The target is a glyoxalase from a Chloroflexaceae bacterium.

Target sequence: MFNRITHTTVVVSDQDEALSFYVDKLGFEKHSDAPMGPKERWVTVNIPGDDLELVLMAPDWYTEDQEVIAYRKQLIGRNSVVVAVDDCRAAYETLRERGVLFAYEPTERDYGIEAVAKDPFGNDIVIIQARALA

Starting minibinder: KKKISREEFYREFIRRMRQVFEKYFGPDGDFPELDDEQGDLGEMMMTLAAIGSDLLGEDAFEEYPADLGQAYHEFMDEFQ

Predicted structure:
């Protein structure tokens, strides 16, 4: 059966802005940035030490069909990813100083400490410091 | 621009993508099963690019995705 998720797609309106945010602000690694045509770029990022790649996809990826492009543009800002951290409050302070906007500051939950950042496109980045088991 | 059936269009597209794939992974490589009748070409390109990351092992290279893209645009220039 399944082993792991290898790739997931986030539609972005600007791949350079997405790269700058995920790499320079969030500390992800750039995995790929390869030209694949006059407008197509294969752009992926991953958390250091993790194999899962986020594909930062332009809405016009290999299509001129305006209905397809319009549909993909409606997906922009509709993604939510959940990431684990060792120290949510420290991560929040670091990211806030880098200019990352937050929908929620670090908040105590039954499952740990949670904050929610926003990427430039309106996607949620849910940051969770898991509660240690007693 | 050449006129061909939808089936010939997809068959020829997939044949060209397989040639690029086999250049990097050999003729016995696990070329993915693509919808050769009604598939979305952009989704096929994403699948092929993604597989390159896993099969090449270390660095995501510009050469394989670039060759995929060149084959796509050459094909589209000939048949669209």
């Amino acid at each position: 059966m399944f082993n792991r998720i290898t790739h997931t797609t986030v539609v972005v309106s600007d791949q350079d802005e997405a790269l700058s945010f995920y790499v320079d602000k969030l500390g992800f690694e750039k995995h790929s940035d390869a030209p694949m045509g006059p407008k197509e770029r294969w752009v992926t990022v991953n958390i250091p030490g993790d194999d899962l790649e986020l594909v930062l996809m332009a809405p016009d990826w290999y299509t001129e069909d305006q209905e397809v492009i319009a549909y993909r543009k409606q997906l922009i800002g509709r993604n939510s990813v959940v990431v684990a951290v060792d120290d949510c409050r420290a991560a929040y302070e670091t990211l806030r100083e880098r200019g990352v906007l937050f929908a929620y500051e670090p908040t105590e939950r039954d499952y740990g400490i949670e904050a929610v950042a926003k990427d430039p496109f309106g996607n949620d980045i849910v940051i969770i410091q898991a509660r240690a088991l007693a | 621009k050449k006129k061909i059936s939808r089936e010939e269009f997809y068959r020829e597209f997939i044949r060209r993508m397989r040639q690029v794939f086999e250049k990097y992974f050999g003729p016995d490589g696990d070329f993915p099963e693509l919808d050769d009748e009604q598939g979305d070409l952009g989704e096929m390109m994403m699948t092929l690019a993604a597989i390159g990351s896993d099969l090449l092992g270390e660095d995501a290279f510009e050469e394989y995705p670039a060759d995929l893209g060149q084959a796509y645009h050459e094909f589209m220039d000939e048949f669209q």

Every structure and outcome here came from prediction, and nothing was measured.

## Candidate 1: positions 50 and 54

We began on the binder's second helix, with glutamine in place of Ala50 and glutamate in place of Asp54. The modelled interface deteriorated sharply, and the binder could no longer be placed reliably. Ala50 had sat against the target's His7 and Trp42, perhaps with little room to spare, and glutamate kept a negative charge at a position near the target's Glu53.

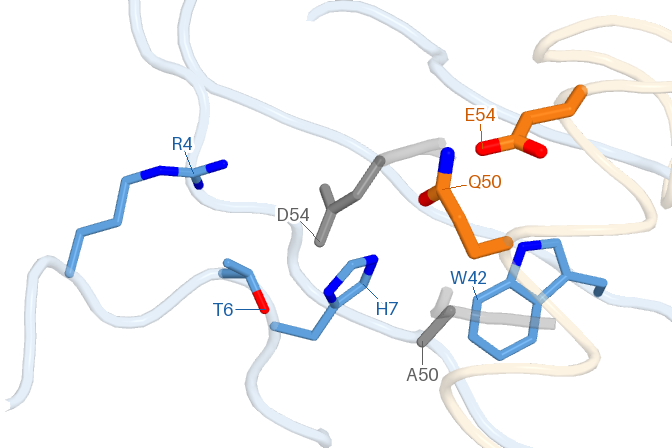
Gln50 and Glu54, overlaid on the earlier pose near the target's Arg4, Thr6, His7 and Trp42, with old side chains gray, new ones orange and target residues blue. Only one of the repeated predictions is pictured each time, with dashes for its possible hydrogen bonds; only those that persist from model to model count as bonds in the text.

## Candidate 2: positions 53, 54 and 65

Next came aspartate in place of Ser53, and leucine in place of both Asp54 and Pro65. This candidate outperformed the starting design in silico and became the baseline.

Serine had only grazed the target, whereas Asp53 hydrogen-bonded to its His7, His31 and Trp42, despite lying near its Glu53. Leu54 replaced a potentially repulsive charge with contact against the target's Thr6 and His7, and Leu65 covered its Met36 and Trp42. Any of these could have contributed.

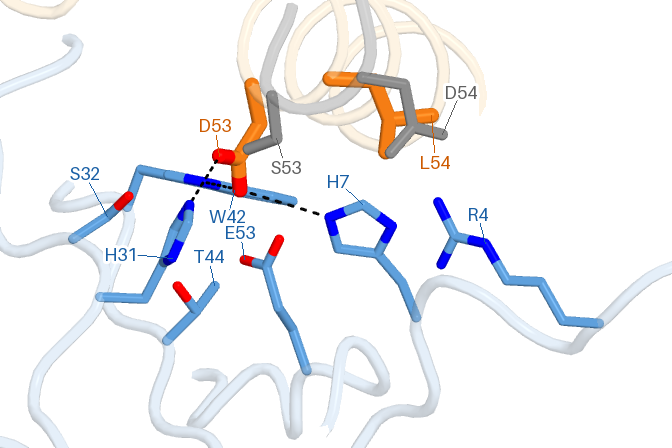
Asp53 and Leu54 with the target's His7, His31, Trp42 and Glu53.

## Candidate 3: positions 50, 62 and 65

With serine in place of Ala50, glycine in place of Glu62 and glutamine in place of Leu65, the design underperformed. Ser50 still met the target's His7, and Gln65 its Met36 and Trp42, but both put polar groups where nonpolar ones had been. Glycine gave up little contact, though it may have loosened the third helix.

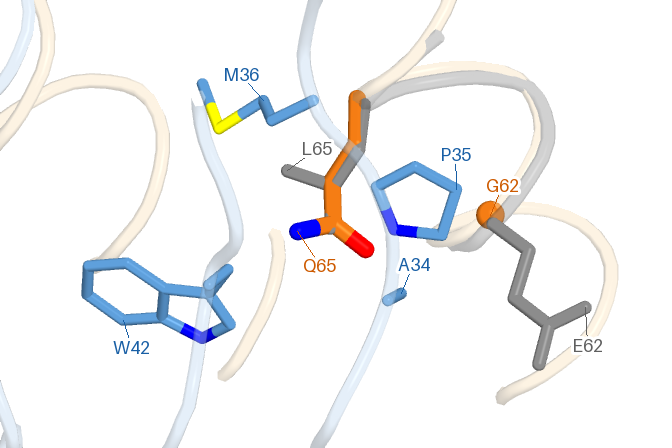
Gln65 and Gly62 with the target's Ala34, Pro35, Met36 and Trp42.

## Candidate 4: positions 46, 53 and 61

Glutamate in place of each of Met46, Asp53 and Phe61 was predicted to be deleterious. All made new hydrogen bonds, variously to the target's Thr9, Ser32 and Thr44. However, position 46 lost the target's Val55 and Trp61, and position 61 left its Trp42. The added bonds probably could not repay the lost hydrophobic contact and the cost of burying charge.

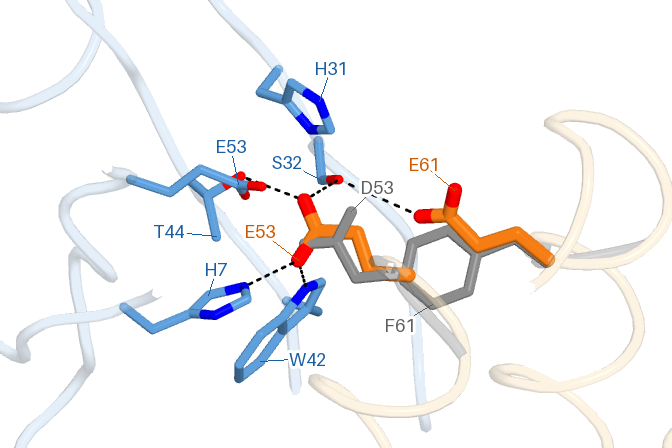
Glu53 and Glu61 of the binder with the target's His7, His31, Ser32, Trp42 and Thr44.

## Candidate 5: positions 46 and 73

Phenylalanine went in place of Met46, and tyrosine in place of His73. The modelled interface improved, and both changes entered the baseline.

Phe46 lay against the target's Trp42, Val55 and Met57, losing Trp61, and its rigid ring may have filled that hydrophobic patch better. Tyr73 kept histidine's contact with the target's Pro38 and hydrogen bond to Glu40, while also reaching the target's Tyr62.

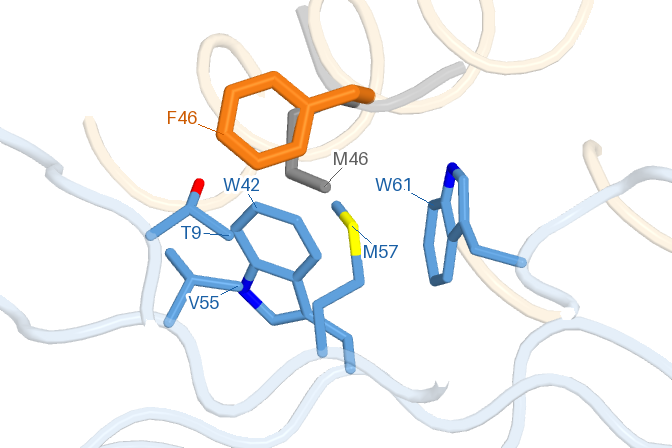
Phe46 with the target's Thr9, Trp42, Val55, Met57 and Trp61.

## Candidate 6: positions 66, 72 and 73

This candidate carried glycine in place of Ala66, phenylalanine in place of Tyr72 and leucine in place of Tyr73. It underperformed the baseline. Without its hydroxyl, Phe72 could not hydrogen-bond to the backbone of the target's Tyr62, and Leu73 retained only the target's Pro38. Both tyrosines thus seemed useful for their polar tips, though glycine may also have weakened the helix.

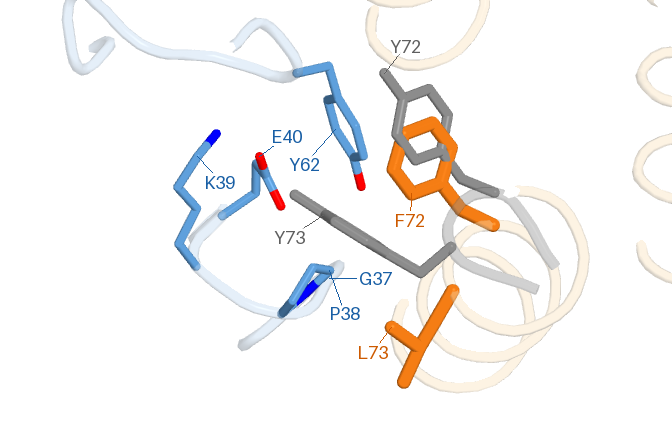
Leu73 and Phe72 with the target's Pro38, Glu40 and Tyr62.

## Candidate 7: positions 45 and 53

Phenylalanine in place of Met45, together with serine in place of Asp53, was predicted to be strongly deleterious. Ser53 hydrogen-bonded to the target's Glu53 but gave up the bonds to His7, His31 and Trp42. Phe45 added contact with the target's Trp61, yet the binder's Tyr72 and Tyr73 each lost an interaction with the target's Tyr62, so the larger ring may have displaced its neighbours.

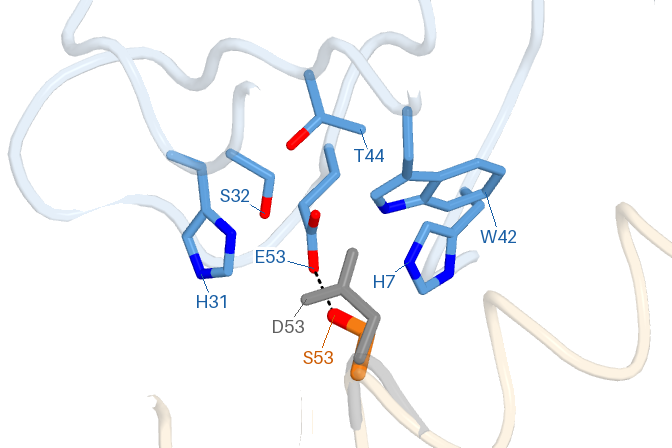
Ser53 with the target's His7, His31, Trp42 and Glu53.

## Candidate 8: positions 53, 54 and 73

With glutamate in place of Asp53, alanine in place of Leu54 and histidine in place of Tyr73, the modelled interface deteriorated. Glutamate again extended the hydrogen bonding to the target's Ser32 and Thr44. Meanwhile Ala54 fell short of the target's Thr6 and His7, and His73 missed its Tyr62. Once more, extra hydrogen bonds accompanied lost packing and brought no net gain.

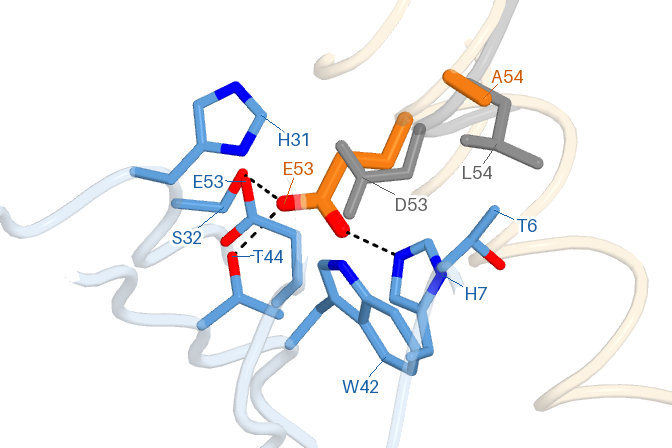
Glu53 and Ala54 of the binder with the target's Thr6, His7, His31, Ser32, Trp42 and Thr44.

## Candidate 9: positions 46 and 65

Histidine in place of Phe46 and phenylalanine in place of Leu65 underperformed in silico. His46 hydrogen-bonded to the target's Thr9 but lost its Val55 and Met57, suggesting that a polar ring suited this patch poorly. Phe65 additionally reached the target's Ala34, while the binder's Phe61 came away from Trp42, possibly through crowding.

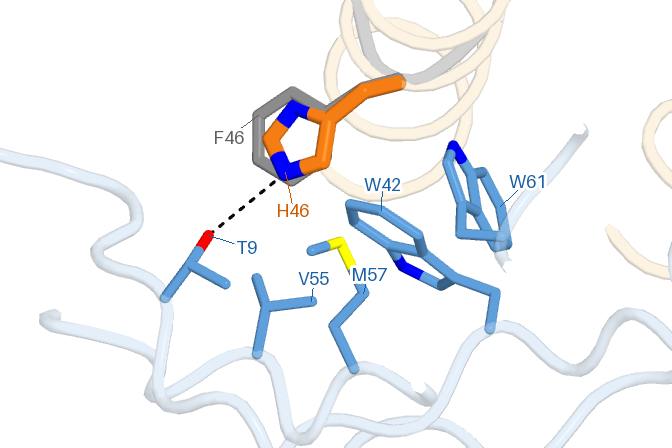
His46 with the target's Thr9, Trp42, Val55 and Met57.

## Candidate 10: positions 46, 61 and 65

Here we had leucine in place of Phe46, methionine in place of Phe61 and arginine in place of Leu65. The modelled interface deteriorated badly. Leu46 held only the target's Trp42, which Met61 merely brushed, and Arg65 brought a charge to its Ala34, Met36 and Trp42. Hydrophobicity alone may not have been enough at 46 and 61, although arginine could explain much of the loss.

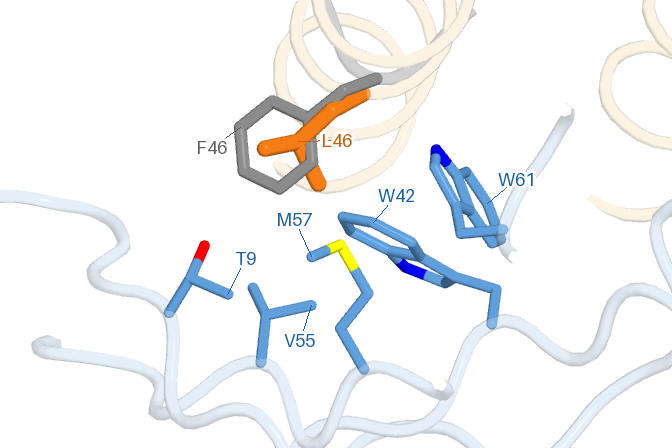
Leu46 with the target's Trp42, Val55 and Met57.

## Candidate 11: positions 49 and 68

Phenylalanine in place of Ala49, with lysine in place of Leu68, underperformed by a wide margin and left no dependable binding geometry. Ala49 had nestled against the target's Met36 and Trp42, where a ring probably would not fit. Leu68 had also touched Met36, so lysine removed a hydrophobic partner as well.

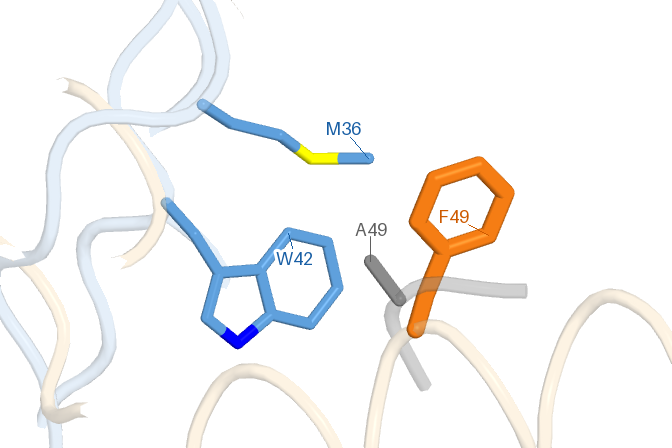
Phe49, overlaid on the earlier pose beside the target's Met36 and Trp42.

## Candidate 12: positions 53, 61 and 62

The changes were leucine in place of both Asp53 and Phe61, and serine in place of Glu62. Together they were predicted to be highly deleterious. Leu53 still fitted among the target's His31, Trp42, Thr44 and Glu53, but its side chain could offer those polar groups no hydrogen bonds. Leu61 lost the target's Trp42, while position 62 stayed peripheral.

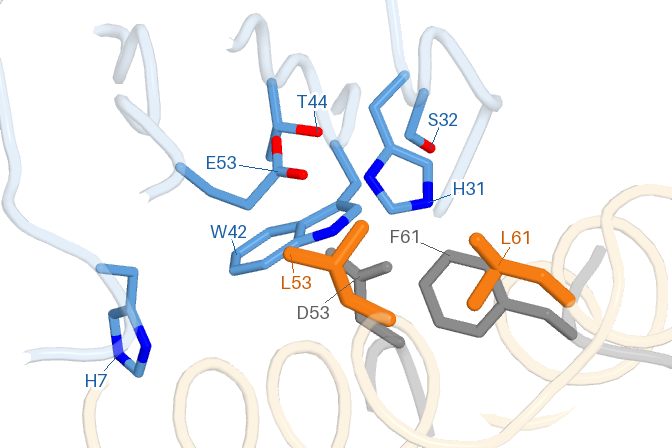
Leu53 and Leu61 with the target's His7, His31, Ser32, Trp42 and Glu53.

## Candidate 13: positions 42, 55 and 62

With serine in place of Gly42, aspartate in place of Leu55 and lysine in place of Glu62, the design outperformed the baseline and replaced it.

Glycine had hydrogen-bonded to the target's Trp61 through its own backbone. Ser42 bonded to the backbone of Trp61, touched the target's Tyr62 and added a hydrogen bond to its Arg72. Asp55 and Lys62 made little or no target contact, so serine offered the most visible explanation, though it was never tested alone.

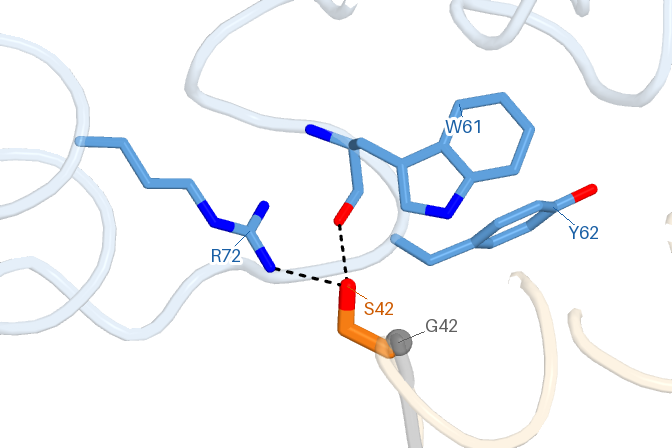
Ser42 with the target's Trp61, Tyr62 and Arg72.

## Candidate 14: positions 53, 65 and 73

Alanine in place of both Asp53 and Leu65, plus aspartate in place of Tyr73, made the modelled interface deteriorate. Ala53 lost aspartate's hydrogen bonds, and Ala65 no longer reached the target's Trp42. Asp73 scarcely met the target's Pro38 and had no bond to Glu40, whose charge it shared. Each shorter side chain gave something up.

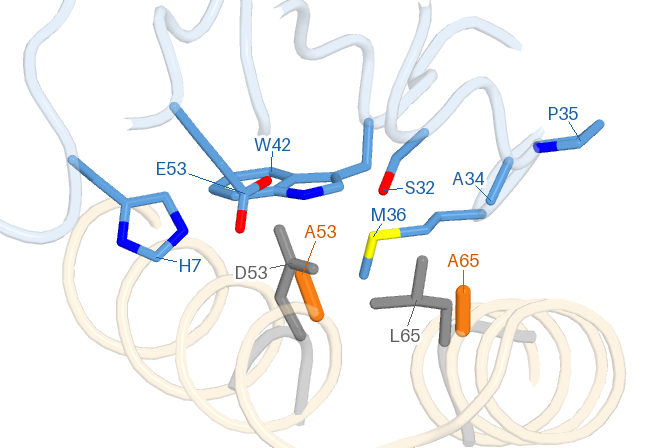
Ala53 and Ala65 with the target's His7, Met36 and Trp42.

## Candidate 15: positions 45 and 53

Lysine in place of Met45 and leucine in place of Asp53 underperformed severely, with no trustworthy placement of the binder. Met45 had lain against the target's Met36 and Tyr62, a likely poor setting for a charge, and leucine again removed the side chain that had hydrogen-bonded to the target's His7, His31 and Trp42.

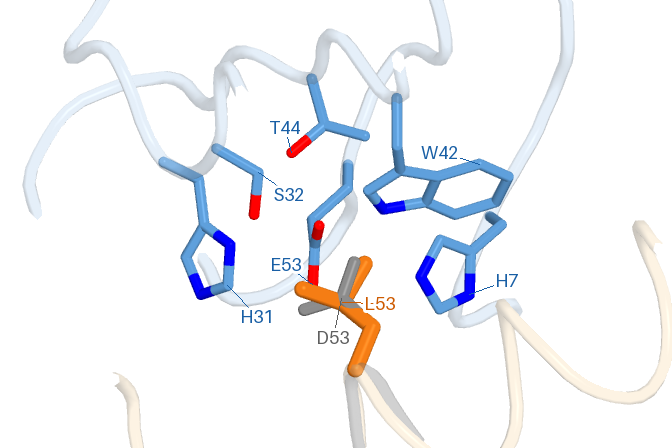
Leu53, overlaid on the earlier pose among the target's His7, His31, Trp42 and Glu53.

## Candidate 16: positions 49 and 73

For tyrosine in place of Ala49 and methionine in place of Tyr73, the prediction was strongly deleterious, and the binding mode became uncertain. As with phenylalanine earlier, a ring at 49 plausibly collided with the target's Met36 and Trp42. Methionine also removed the hydroxyl available to the target's Glu40.

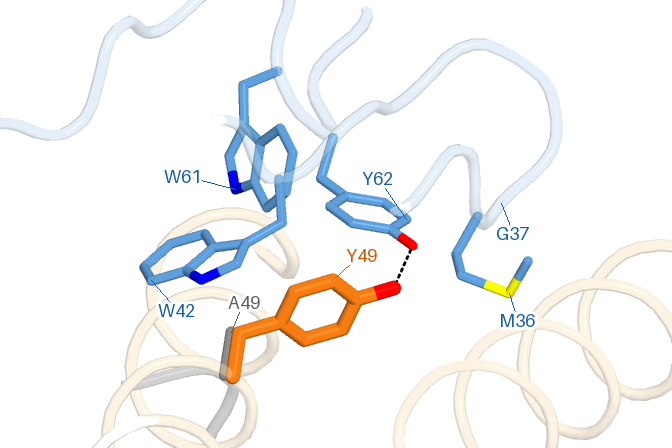
Tyr49 with the target's Met36, Trp42, Trp61 and Tyr62.

## Candidate 17: positions 50, 54 and 65

We then had valine in place of Ala50, isoleucine in place of Leu54 and arginine in place of Leu65. The modelled interface deteriorated markedly. Val50 touched the target's His7 and Trp42, and Ile54 preserved leucine's contacts, but the binder's Asp53 lost its bond to His31 and Met45 left the target's Met36. Arginine again sat on a nonpolar surface, and the two beta-branched residues may have strained the helix.

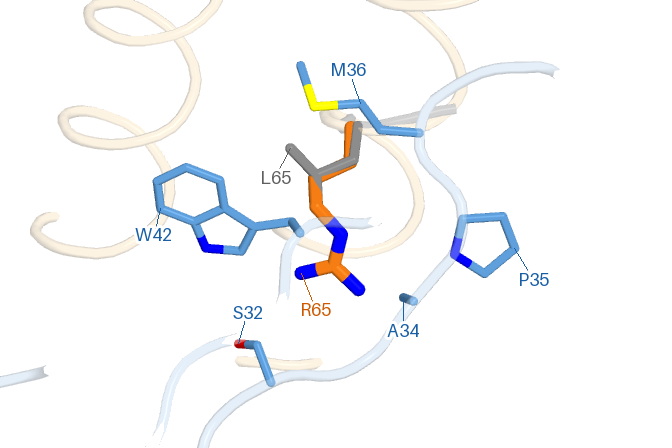
Arg65 with the target's Ala34, Met36 and Trp42.

## Candidate 18: positions 50 and 66

Leucine in place of Ala50, paired with proline in place of Ala66, underperformed drastically, and the prediction settled on no credible complex. Leucine may have been too bulky beside the target's His7. Ala66 had hardly contacted the target, but proline could have distorted the third helix, so the blame could not be divided.

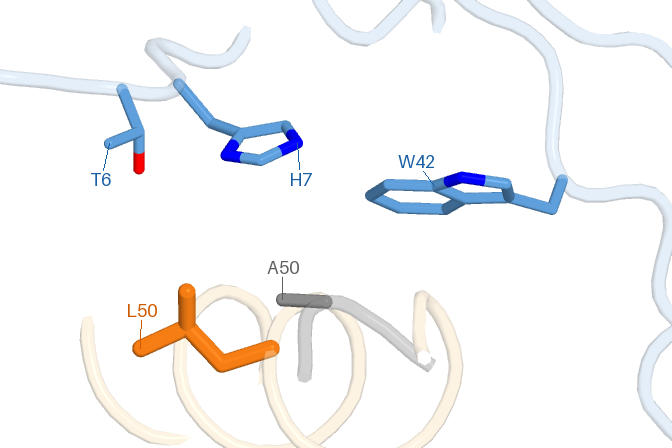
Leu50 with the target's Thr6, His7 and Trp42.

## Candidate 19: positions 62 and 73

Phenylalanine in place of Lys62 and methionine in place of Tyr73 were predicted to be deleterious. Phe62 gained contact with the target's Ala34 and Pro35. Met73, however, kept only Pro38, losing the target's Glu40 and Tyr62, and the binder's Tyr72 lost its hydrogen bond to the Tyr62 backbone. The new contact apparently did not compensate.

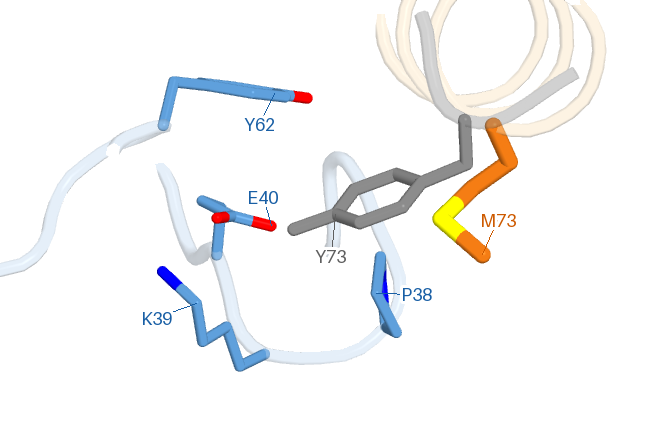
Met73 with the target's Pro38, Glu40 and Tyr62.

## What the target wants

The best design was candidate 13, which carried the changes from candidates 2 and 5 as well as its own. It far outperformed the start in silico, with a confidently predicted interface.

Final sequence: KKKISREEFYREFIRRMRQVFEKYFGPDGDFPELDDEQGDLSEMMFTLAAIGDLDLGEDAFKEYLADLGQAYYEFMDEFQ

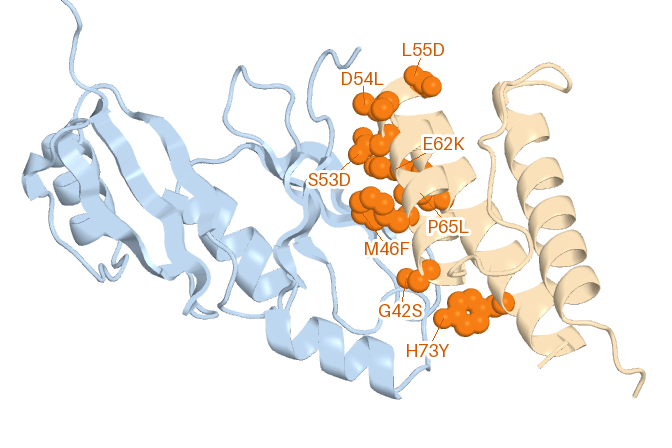
The final complex, with the target pale blue, the binder pale orange and side chains that differ from the start as orange spheres.

Since changes always came in groups, the preferences at single positions remain inferences. The predictions favored a hydrophobic core around the target's Trp42 and Met36, supplied by the binder's Met45, Phe46, Phe61, Leu65 and Leu68, with Phe46 also reaching the target's Val55. They favored alanine at binder positions 49 and 50, where the second helix approached the target closely, and leucine at 54, against the target's Thr6 and His7.

Around that core, they favored well-placed polar groups on the binder: aspartate at 53 for the target's His7, His31 and Trp42, serine at 42 for its Trp61 backbone and Arg72, and tyrosines at 72 and 73 for its Tyr62 and Glu40.

They argued against bulk at 49 and 50, charged or polar side chains in the hydrophobic core, removing the carboxylate at 53 or the tyrosine at 73, and trading nonpolar contact for extra hydrogen bonds.